# A minibinder for the arginine-rich face of RecX

The surface this binder covers on regulatory protein RecX, from a Bacillota bacterium, is mostly helical, with many arginines surrounding an aromatic patch. The binder is a 65-residue miniprotein that meets it with strands, loops and a helix. All structures and binding outcomes here come from computational prediction, and none has been measured.

Target sequence: MKAEQSEKEALEKAFRYLAQRDRTRGEMAAYLASRGYGEGVIAHTLQRLTSLGYIDDRRFVRQWIAWRRRKSGYHRLRQDLLARGVERQIVDEEMADLSPEDEQEHAIARELARQRMLRYCGDAPEAAARKLAAYLARRGFAFGIISKVVRELMDGPLA

Starting binder: MMKKLDLIDKYGNPWYYKRDGDTVTIFSINKDDGNPDVLIIDDDDITEEEIKEEAKERIKFYGLD

Here is the predicted structure of the unmutated complex.
Amino acid sequence: MKAEQSEKEALEKAFRYLAQRDRTRGEMAAYLASRGYGEGVIAHTLQRLTSLGYIDDRRFVRQWIAWRRRKSGYHRLRQDLLARGVERQIVDEEMADLSPEDEQEHAIARELARQRMLRYCGDAPEAAARKLAAYLARRGFAFGIISKVVRELMDGPLA
Amino acid sequence: MMKKLDLIDKYGNPWYYKRDGDTVTIFSINKDDGNPDVLIIDDDDITEEEIKEEAKERIKFYGLD
């Protein structure tokens, strides 16, 4: 394909792809590669979209966290953003003020666990504790947080 | 195996889910290019009603409501 014509076509396809929803740089790159564009055309298109503000991975990360923070621990948030095609450096920089072991993680895990525990009210305490720990692990909370929350809920006023 | 959520976003794209072990995948099929929009939930005890609510939230996150 002629480079100028390929760049025009790639940009048009990129705008159609964006018209449905925001895309990350990695998502757009994969999409254009699947449509048969070469690396040079893809790089040019991504640079243009980023300079125009149509792709902004840092903004996407902040929006994703704002949406998922109350439903996910630190590790799940990070894993999900990487899977969405955001570069590791950007994810780590935007998440730099979050910690897998801080009071915010504890508060989120405790509220999720409190709600989830209602499903286990018919289980023996040891089985309920194991199910709760597994649930929090899948939600991406660190072991220290999981241990603390499970102990608090099994030994607290709800126990 | 895909199951239909009876959700269609503002562009007419239907939304589906499938279960694979402890993982639920929620996705849409774009009528114009057929590429699925994949969202993943690890929850072995999530109900279909909760899956539908997650899909609605993702539709809202993407501005598709």

Each round makes mutations in the incumbent, the best binder so far, and compares the variant with it.

## The aromatic patch and the acidic loop

Round 1 introduces Phe61Tyr and Tyr62Val into the binder's helix. Phe61 rests against the target's Phe60, Gln63, Trp64 and Trp67, and Tyr62 against its Arg21. Relative to the incumbent, predicted affinity is lowered. The variant cannot be placed reliably on RecX. A hydroxyl may suit the aromatic patch poorly, or valine may be too short to cover the arginine.

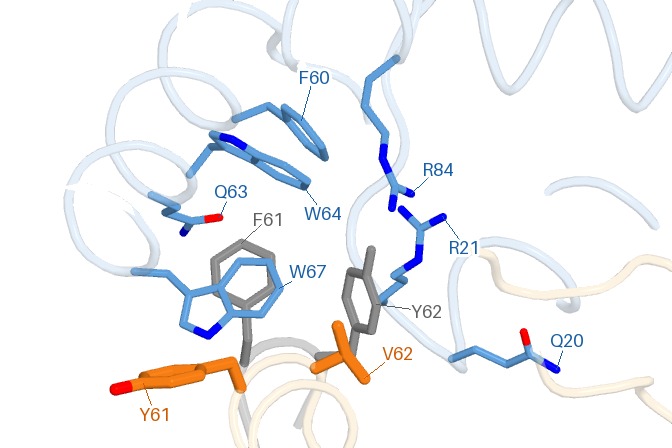
Phe61Tyr and Tyr62Val near the target's Arg21, Phe60, Trp64 and Trp67, with old side chains gray, new ones orange and target residues blue. Throughout, dashed lines are the polar contacts of just the one model drawn; some don't hold up in repeat predictions, and the text doesn't count them.

Round 2 tries Glu57Ile and Tyr62Met. Glu57 lies against the target's Trp67 and forms a salt bridge with its Lys71, while Tyr62 covers its Arg21. With these mutations, binding is expected to weaken greatly. No dependable pose emerges. Isoleucine cannot pair with lysine and methionine has no flat ring, so either could be responsible.

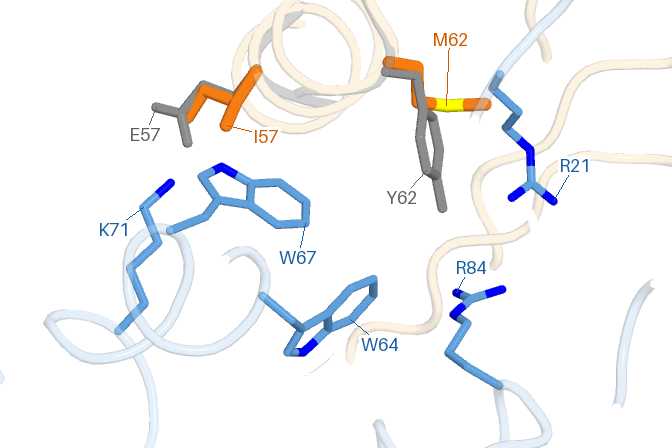
Glu57Ile and Tyr62Met, laid onto the incumbent's pose, near the target's Arg21, Trp67 and Lys71.

Round 3 combines Asp43Glu with Phe61Met. Asp43, in the binder's acidic loop, pairs with the target's Arg116 and Arg139, and Phe61 occupies the aromatic patch. The pair sharply reduces predicted binding. The binder's position becomes uncertain. Glutamate keeps the charge but shifts it, and flexible methionine may fit the tryptophans less well than a ring.

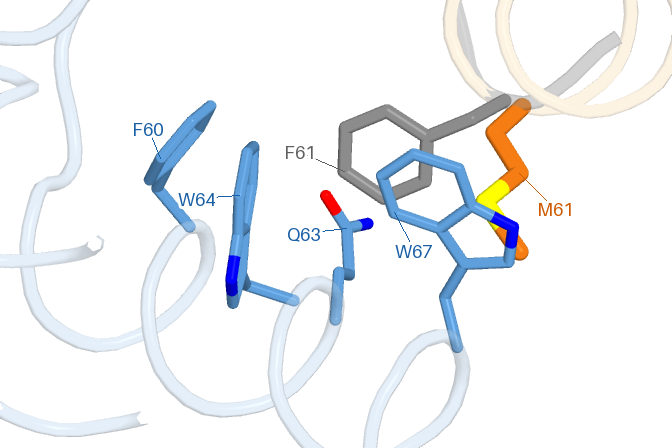
Phe61Met, laid onto the incumbent's pose, with the target's Phe60, Gln63, Trp64 and Trp67.

Round 4 makes Asp44Ala in the loop and Glu50Ala in the helix. These acids form salt bridges with the target's Arg138 and Arg119, respectively. The computed effect is to reduce binding. The pose is unresolved, plausibly because removing negative charge weakens attraction to this basic surface.

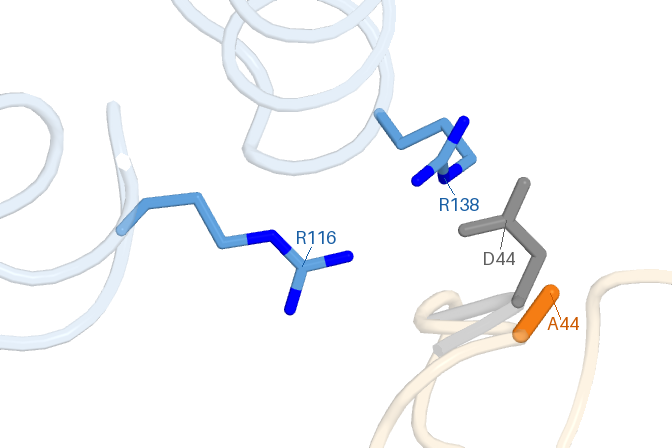
Asp44Ala beside the target's Arg116 and Arg138.

Round 5 pairs Phe61Asp with Leu64Val. Phe61 fills the aromatic patch, whereas Leu64, in a loop, only grazes the target's Gln20. In the prediction, the variant falls far short of the incumbent. It finds no convincing placement. Aspartate is the likelier cause, since burying a charge against aromatic rings is costly. The starting design remains the incumbent.

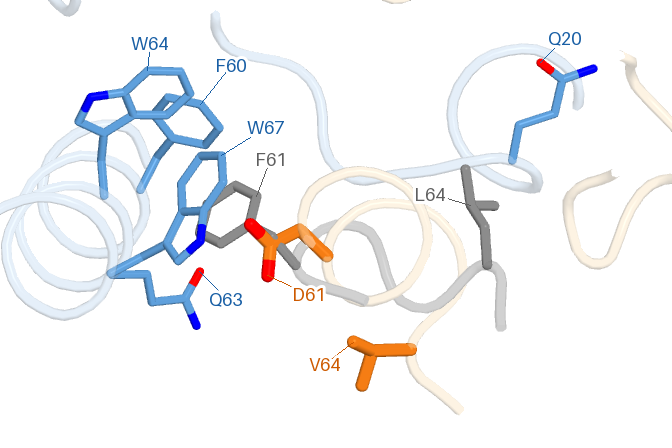
Phe61Asp and Leu64Val, laid onto the incumbent's pose, near the target's Gln20, Phe60, Trp64 and Trp67.

## Around the target's Arg138 and Arg139

Round 6 introduces Thr23Asp and Asp42Pro. Thr23, on the binder's second strand, has no persistent contact with RecX. Asp42, in the loop, pairs with the target's Arg76 and leans on its Arg138. According to the prediction, the binder becomes better at holding the target, and both mutations are carried forward. Asp23 forms a salt bridge with Arg138. Pro42 lies against both arginines, and its backbone hydrogen-bonds to Arg138. Elsewhere, the binder's Glu57 gains a hydrogen bond to the target's Trp67. Proline may stiffen the loop while the new aspartate makes up for the lost charge.

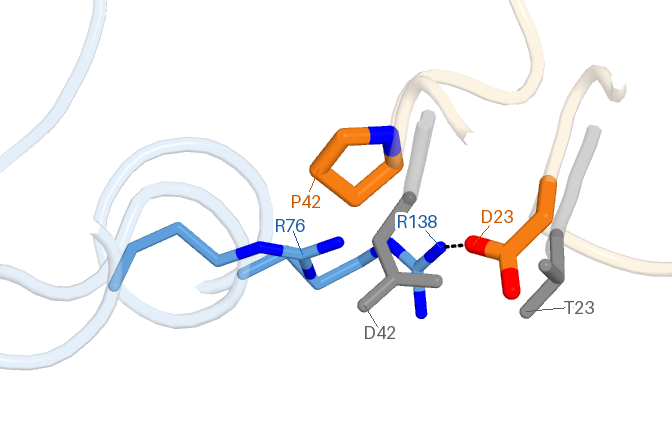
Thr23Asp and Asp42Pro with the target's Arg76 and Arg138.

Round 7 tests Asp43Tyr and Tyr62Ile. Asp43 bridges the target's Arg116 and Arg139, and in the new incumbent Tyr62 hydrogen-bonds to its Arg21 and Arg84. Predicted affinity drops. Tyr43 offers only a backbone hydrogen bond to Arg138, and Ile62 merely rests on Arg21. Some contacts form elsewhere, but the binder's Glu57 leaves the target's Trp67, and Phe61 leaves its Phe60. The lost polar interactions probably outweigh the gains.

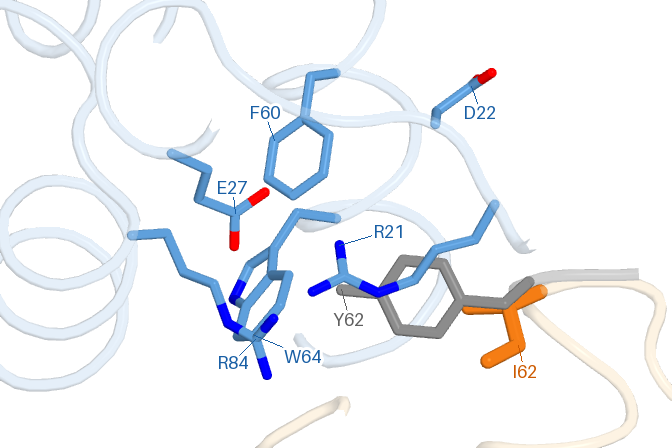
Tyr62Ile among the target's Arg21, Phe60, Trp64 and Arg84.

Round 8 makes Asp43Met and Glu50Tyr, replacing the acid paired with the target's Arg116 and Arg139 and the one paired with its Arg119. Binding is expected to weaken. Met43 only brushes the target's Arg138, and Tyr50 its Arg139. Neutral bulk seems a poor substitute for these salt bridges.

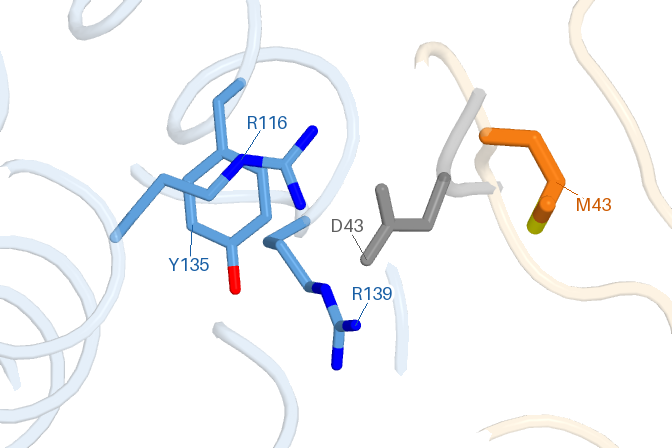
Asp43Met near the target's Arg116, Tyr135 and Arg139.

Round 9 combines Ile41Trp with Glu57Leu. Ile41, on the third strand, lightly touches the target's Arg68 and Arg139, while Glu57 engages its Trp67 and Lys71. Together they greatly reduce modelled binding. Trp41 settles against Arg139 and Leu57 still meets Trp67, but the glutamate's hydrogen bond and salt bridge are gone. The binder's Val38 also loses its backbone hydrogen bond to the target's Arg84, hinting that the tryptophan disturbs the strand.

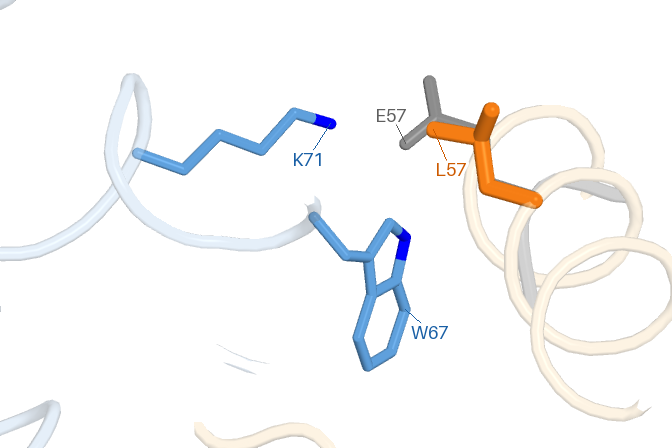
Glu57Leu beside the target's Trp67 and Lys71.

## The strands and the helix face

Round 10 introduces Asn30Tyr and Pro42Tyr. Asn30, on the second strand, hydrogen-bonds to the target's Gln20, and Pro42 sits against its Arg76 and Arg138. The computed effect on binding is essentially nothing, so the incumbent stays. Tyr30 rests on Gln20, while Tyr42 covers both arginines and hydrogen-bonds to the target's Asp80. These contacts may simply offset the hydrogen bonds lost at binder positions 30, 42 and 57.

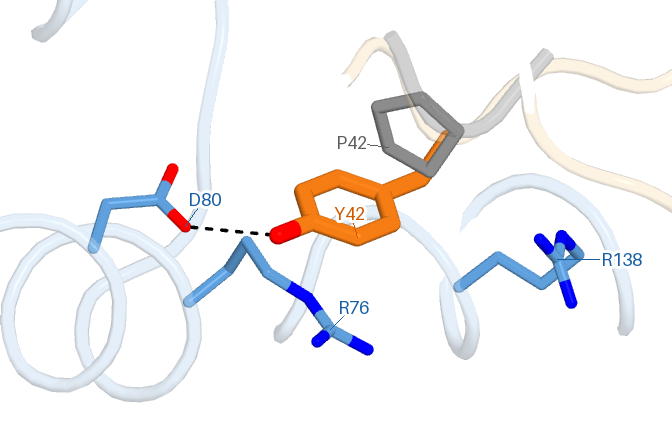
Pro42Tyr with the target's Arg76, Asp80 and Arg138.

Round 11 tries Pro42Asn and Glu57Arg. Pro42 contacts the target's Arg76 and Arg138, and Glu57 its Trp67 and Lys71. The variant is predicted to underperform the incumbent by a wide margin. Its placement is unreliable. Position 42 has accommodated quite different residues, so suspicion falls on Arg57, which would face a lysine of the same charge.

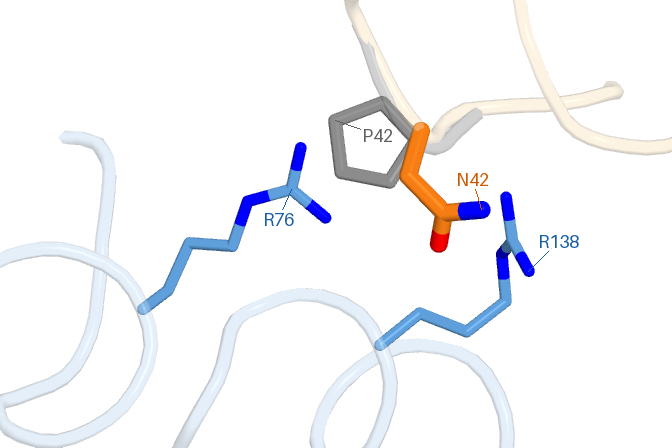
Pro42Asn, laid onto the incumbent's pose, near the target's Arg76 and Arg138.

Round 12 shortens strand residues with Asn30Ser and Ile41Val. Asn30 hydrogen-bonds to the target's Gln20, and Ile41 skims its Arg68 and Arg139. The prediction makes the binder about as good at holding the target as before, and neither mutation is kept. Ser30 just reaches Gln20, and Val41 just reaches Arg139. The asparagine's hydrogen bond appears dispensable.

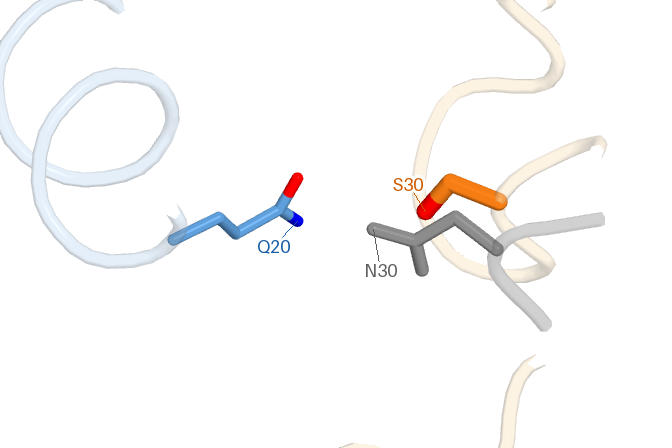
Asn30Ser beside the target's Gln20.

Round 13 makes Asp37Glu and Glu57Tyr. Asp37, on the third strand, pairs with the target's Arg21, and Glu57 with its Lys71. Predicted affinity is much lower. No trustworthy complex results. Losing the charge at 57 is a consistent explanation, although the longer acid at 37 could also fit badly.

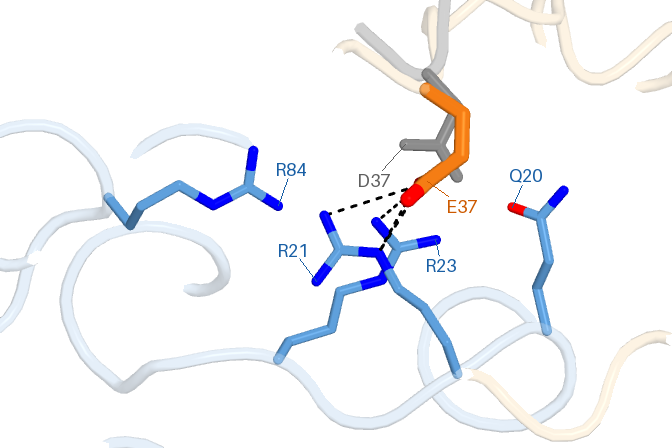
Asp37Glu near the target's Gln20, Arg21, Arg23 and Arg84.

Round 14 pairs Ile46Pro with Glu54Val. Ile46, in the loop, has only glancing contact with the target's Arg116 and Arg119. Glu54, in the helix, forms salt bridges with its Arg68 and Lys71. Binding is expected to weaken severely. The pose is left in doubt. Valine has no charge and favors helices less than glutamate, while proline may distort the loop here.

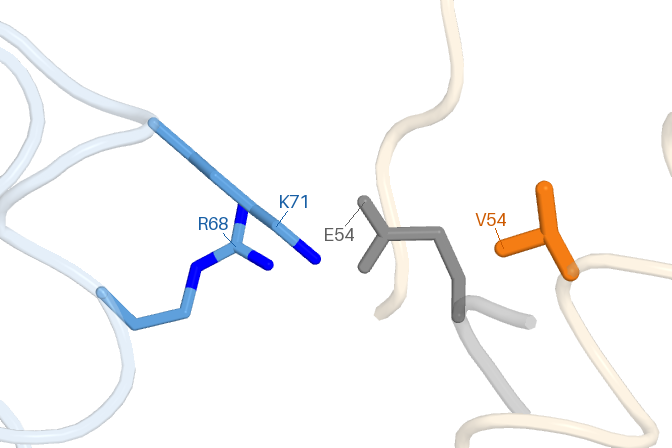
Glu54Val beside the target's Arg68 and Lys71.

Round 15 introduces Ile41Lys and Glu54Lys. Ile41 borders the target's Arg68 and Arg139, and Glu54 pairs with its Arg68 and Lys71. These mutations cut predicted binding drastically. The variant has no clear docking position, probably because both lysines bring positive charge to an already positive surface.

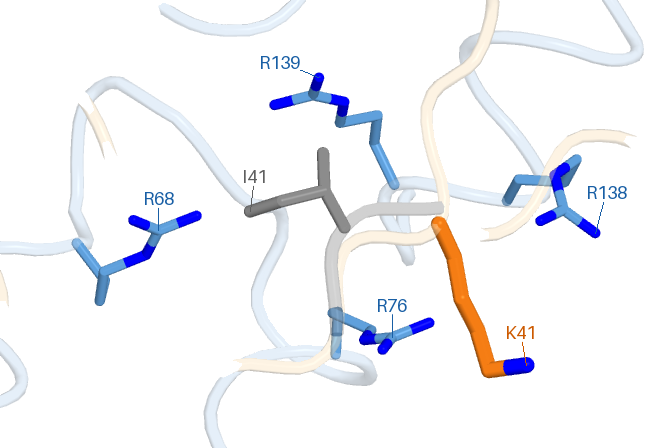
Ile41Lys, laid onto the incumbent's pose, among the target's Arg68, Arg76, Arg138 and Arg139.

## Near the target's Tyr120 and Trp67

Round 16 lengthens loop acids with Asp32Glu and Asp45Glu. Asp32 grazes the target's Gln20, and in the incumbent Asp45 makes only a backbone hydrogen bond to its Arg119. The computed effect is to improve binding, and this variant becomes the incumbent. Glu32 makes just a faint contact with the target's Arg16. Glu45 keeps the backbone bond, forms a salt bridge with the target's Arg116, and both touches and hydrogen-bonds to its Tyr120. The extra reach at 45 is the likelier source of the gain.

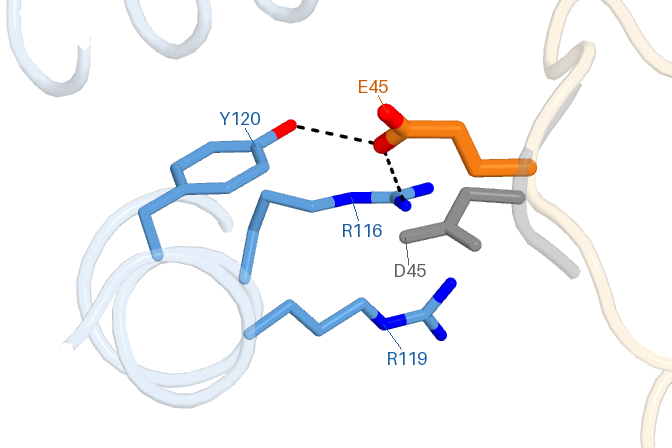
Asp45Glu with the target's Arg116, Arg119 and Tyr120.

Round 17 tests Leu39Trp and Phe61Met. Leu39, on the third strand, touches the target's Trp67, and Phe61 spans the aromatic patch. The variant is predicted to underperform the incumbent. Trp39 meets the target's Arg84 instead of Trp67, and Met61 keeps its Trp64 and Trp67 but loses Phe60 and Gln63. The binder's Arg58 also slips off Trp67. New salt bridges elsewhere apparently cannot make up for the poorer coverage of the patch.

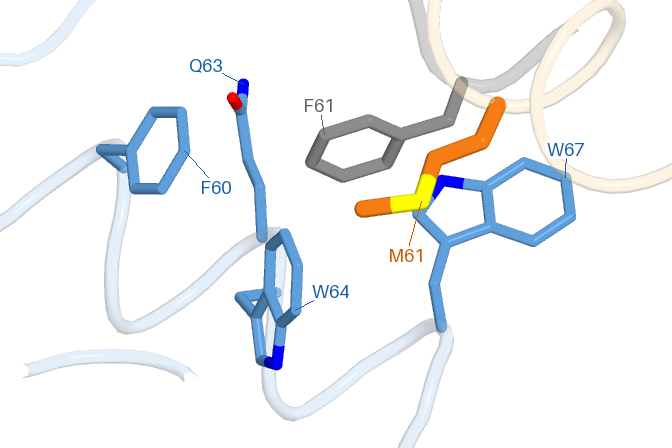
Phe61Met against the target's Phe60, Gln63, Trp64 and Trp67.

Round 18 combines Asn30Ser with Arg58Tyr. Asn30 now only skirts the target's Gln20 and Arg23. Arg58, in the helix, lies against its Trp67 but close to its like-charged Arg21 and Arg84. According to the prediction, the binder becomes far better at holding the target, and both mutations are kept. Ser30 has no lasting contact, while Tyr58 stays against Trp67 without the charge conflict. Because Asn30Ser was part of a neutral pair in round 12, relief of repulsion at 58 is the probable explanation, though Arg58Tyr is never tested alone.

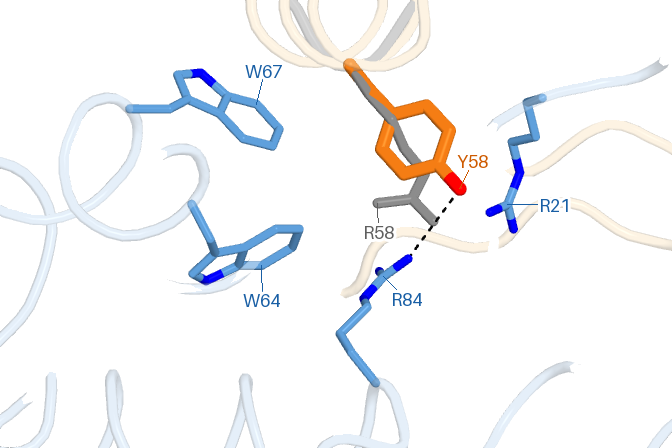
Arg58Tyr among the target's Arg21, Trp64, Trp67 and Arg84.

## The binder and its target

The best design overall comes from round 18 and carries Thr23Asp, Asn30Ser, Asp32Glu, Asp42Pro, Asp45Glu and Arg58Tyr. It is predicted to bind far better than the starting design, with a confidently modelled interface.

Final binder: MMKKLDLIDKYGNPWYYKRDGDDVTIFSISKEDGNPDVLIIPDDEITEEEIKEEAKEYIKFYGLD

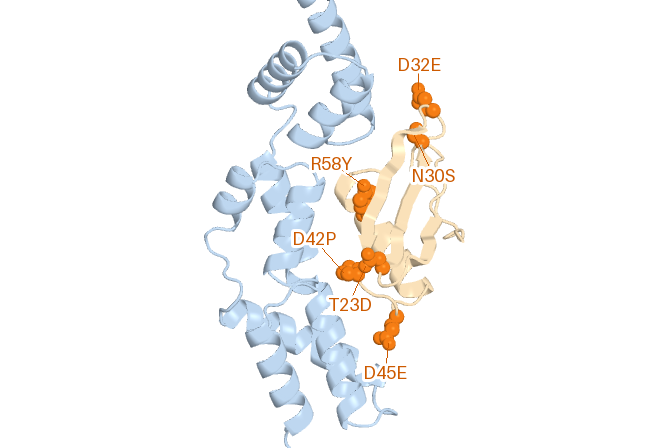
The final complex, with the target pale blue, the binder pale orange and side chains that differ from the start as orange spheres.

Since the mutations come in pairs, preferences at single positions are inferences. At the target's aromatic patch, the predictions favor phenylalanine at binder position 61, tyrosine at 58 against the target's Trp67, and tyrosine at 62 against its Arg21 and Phe60.

Around that patch they favor acids of suitable reach. In the binder's helix, Glu54 and Glu57 serve the target's Arg68 and Lys71, and Glu50 its Arg119. In the loop, Asp43 serves the target's Arg116 and Arg139, Asp44 its Arg138, and the longer Glu45 its Arg116 and Tyr120. On the third strand, Asp37 pairs with the target's Arg21. Binder position 42 accepts proline or tyrosine against arginine side chains, and position 30 is permissive. Asp23 is retained, although its salt bridge is absent from the final model.

The predictions disfavor neutralizing the paired acids at 43, 44, 50, 54 and 57, replacing Phe61, crowding the third strand with tryptophan, and placing lysine or arginine opposite the target's own positive charges.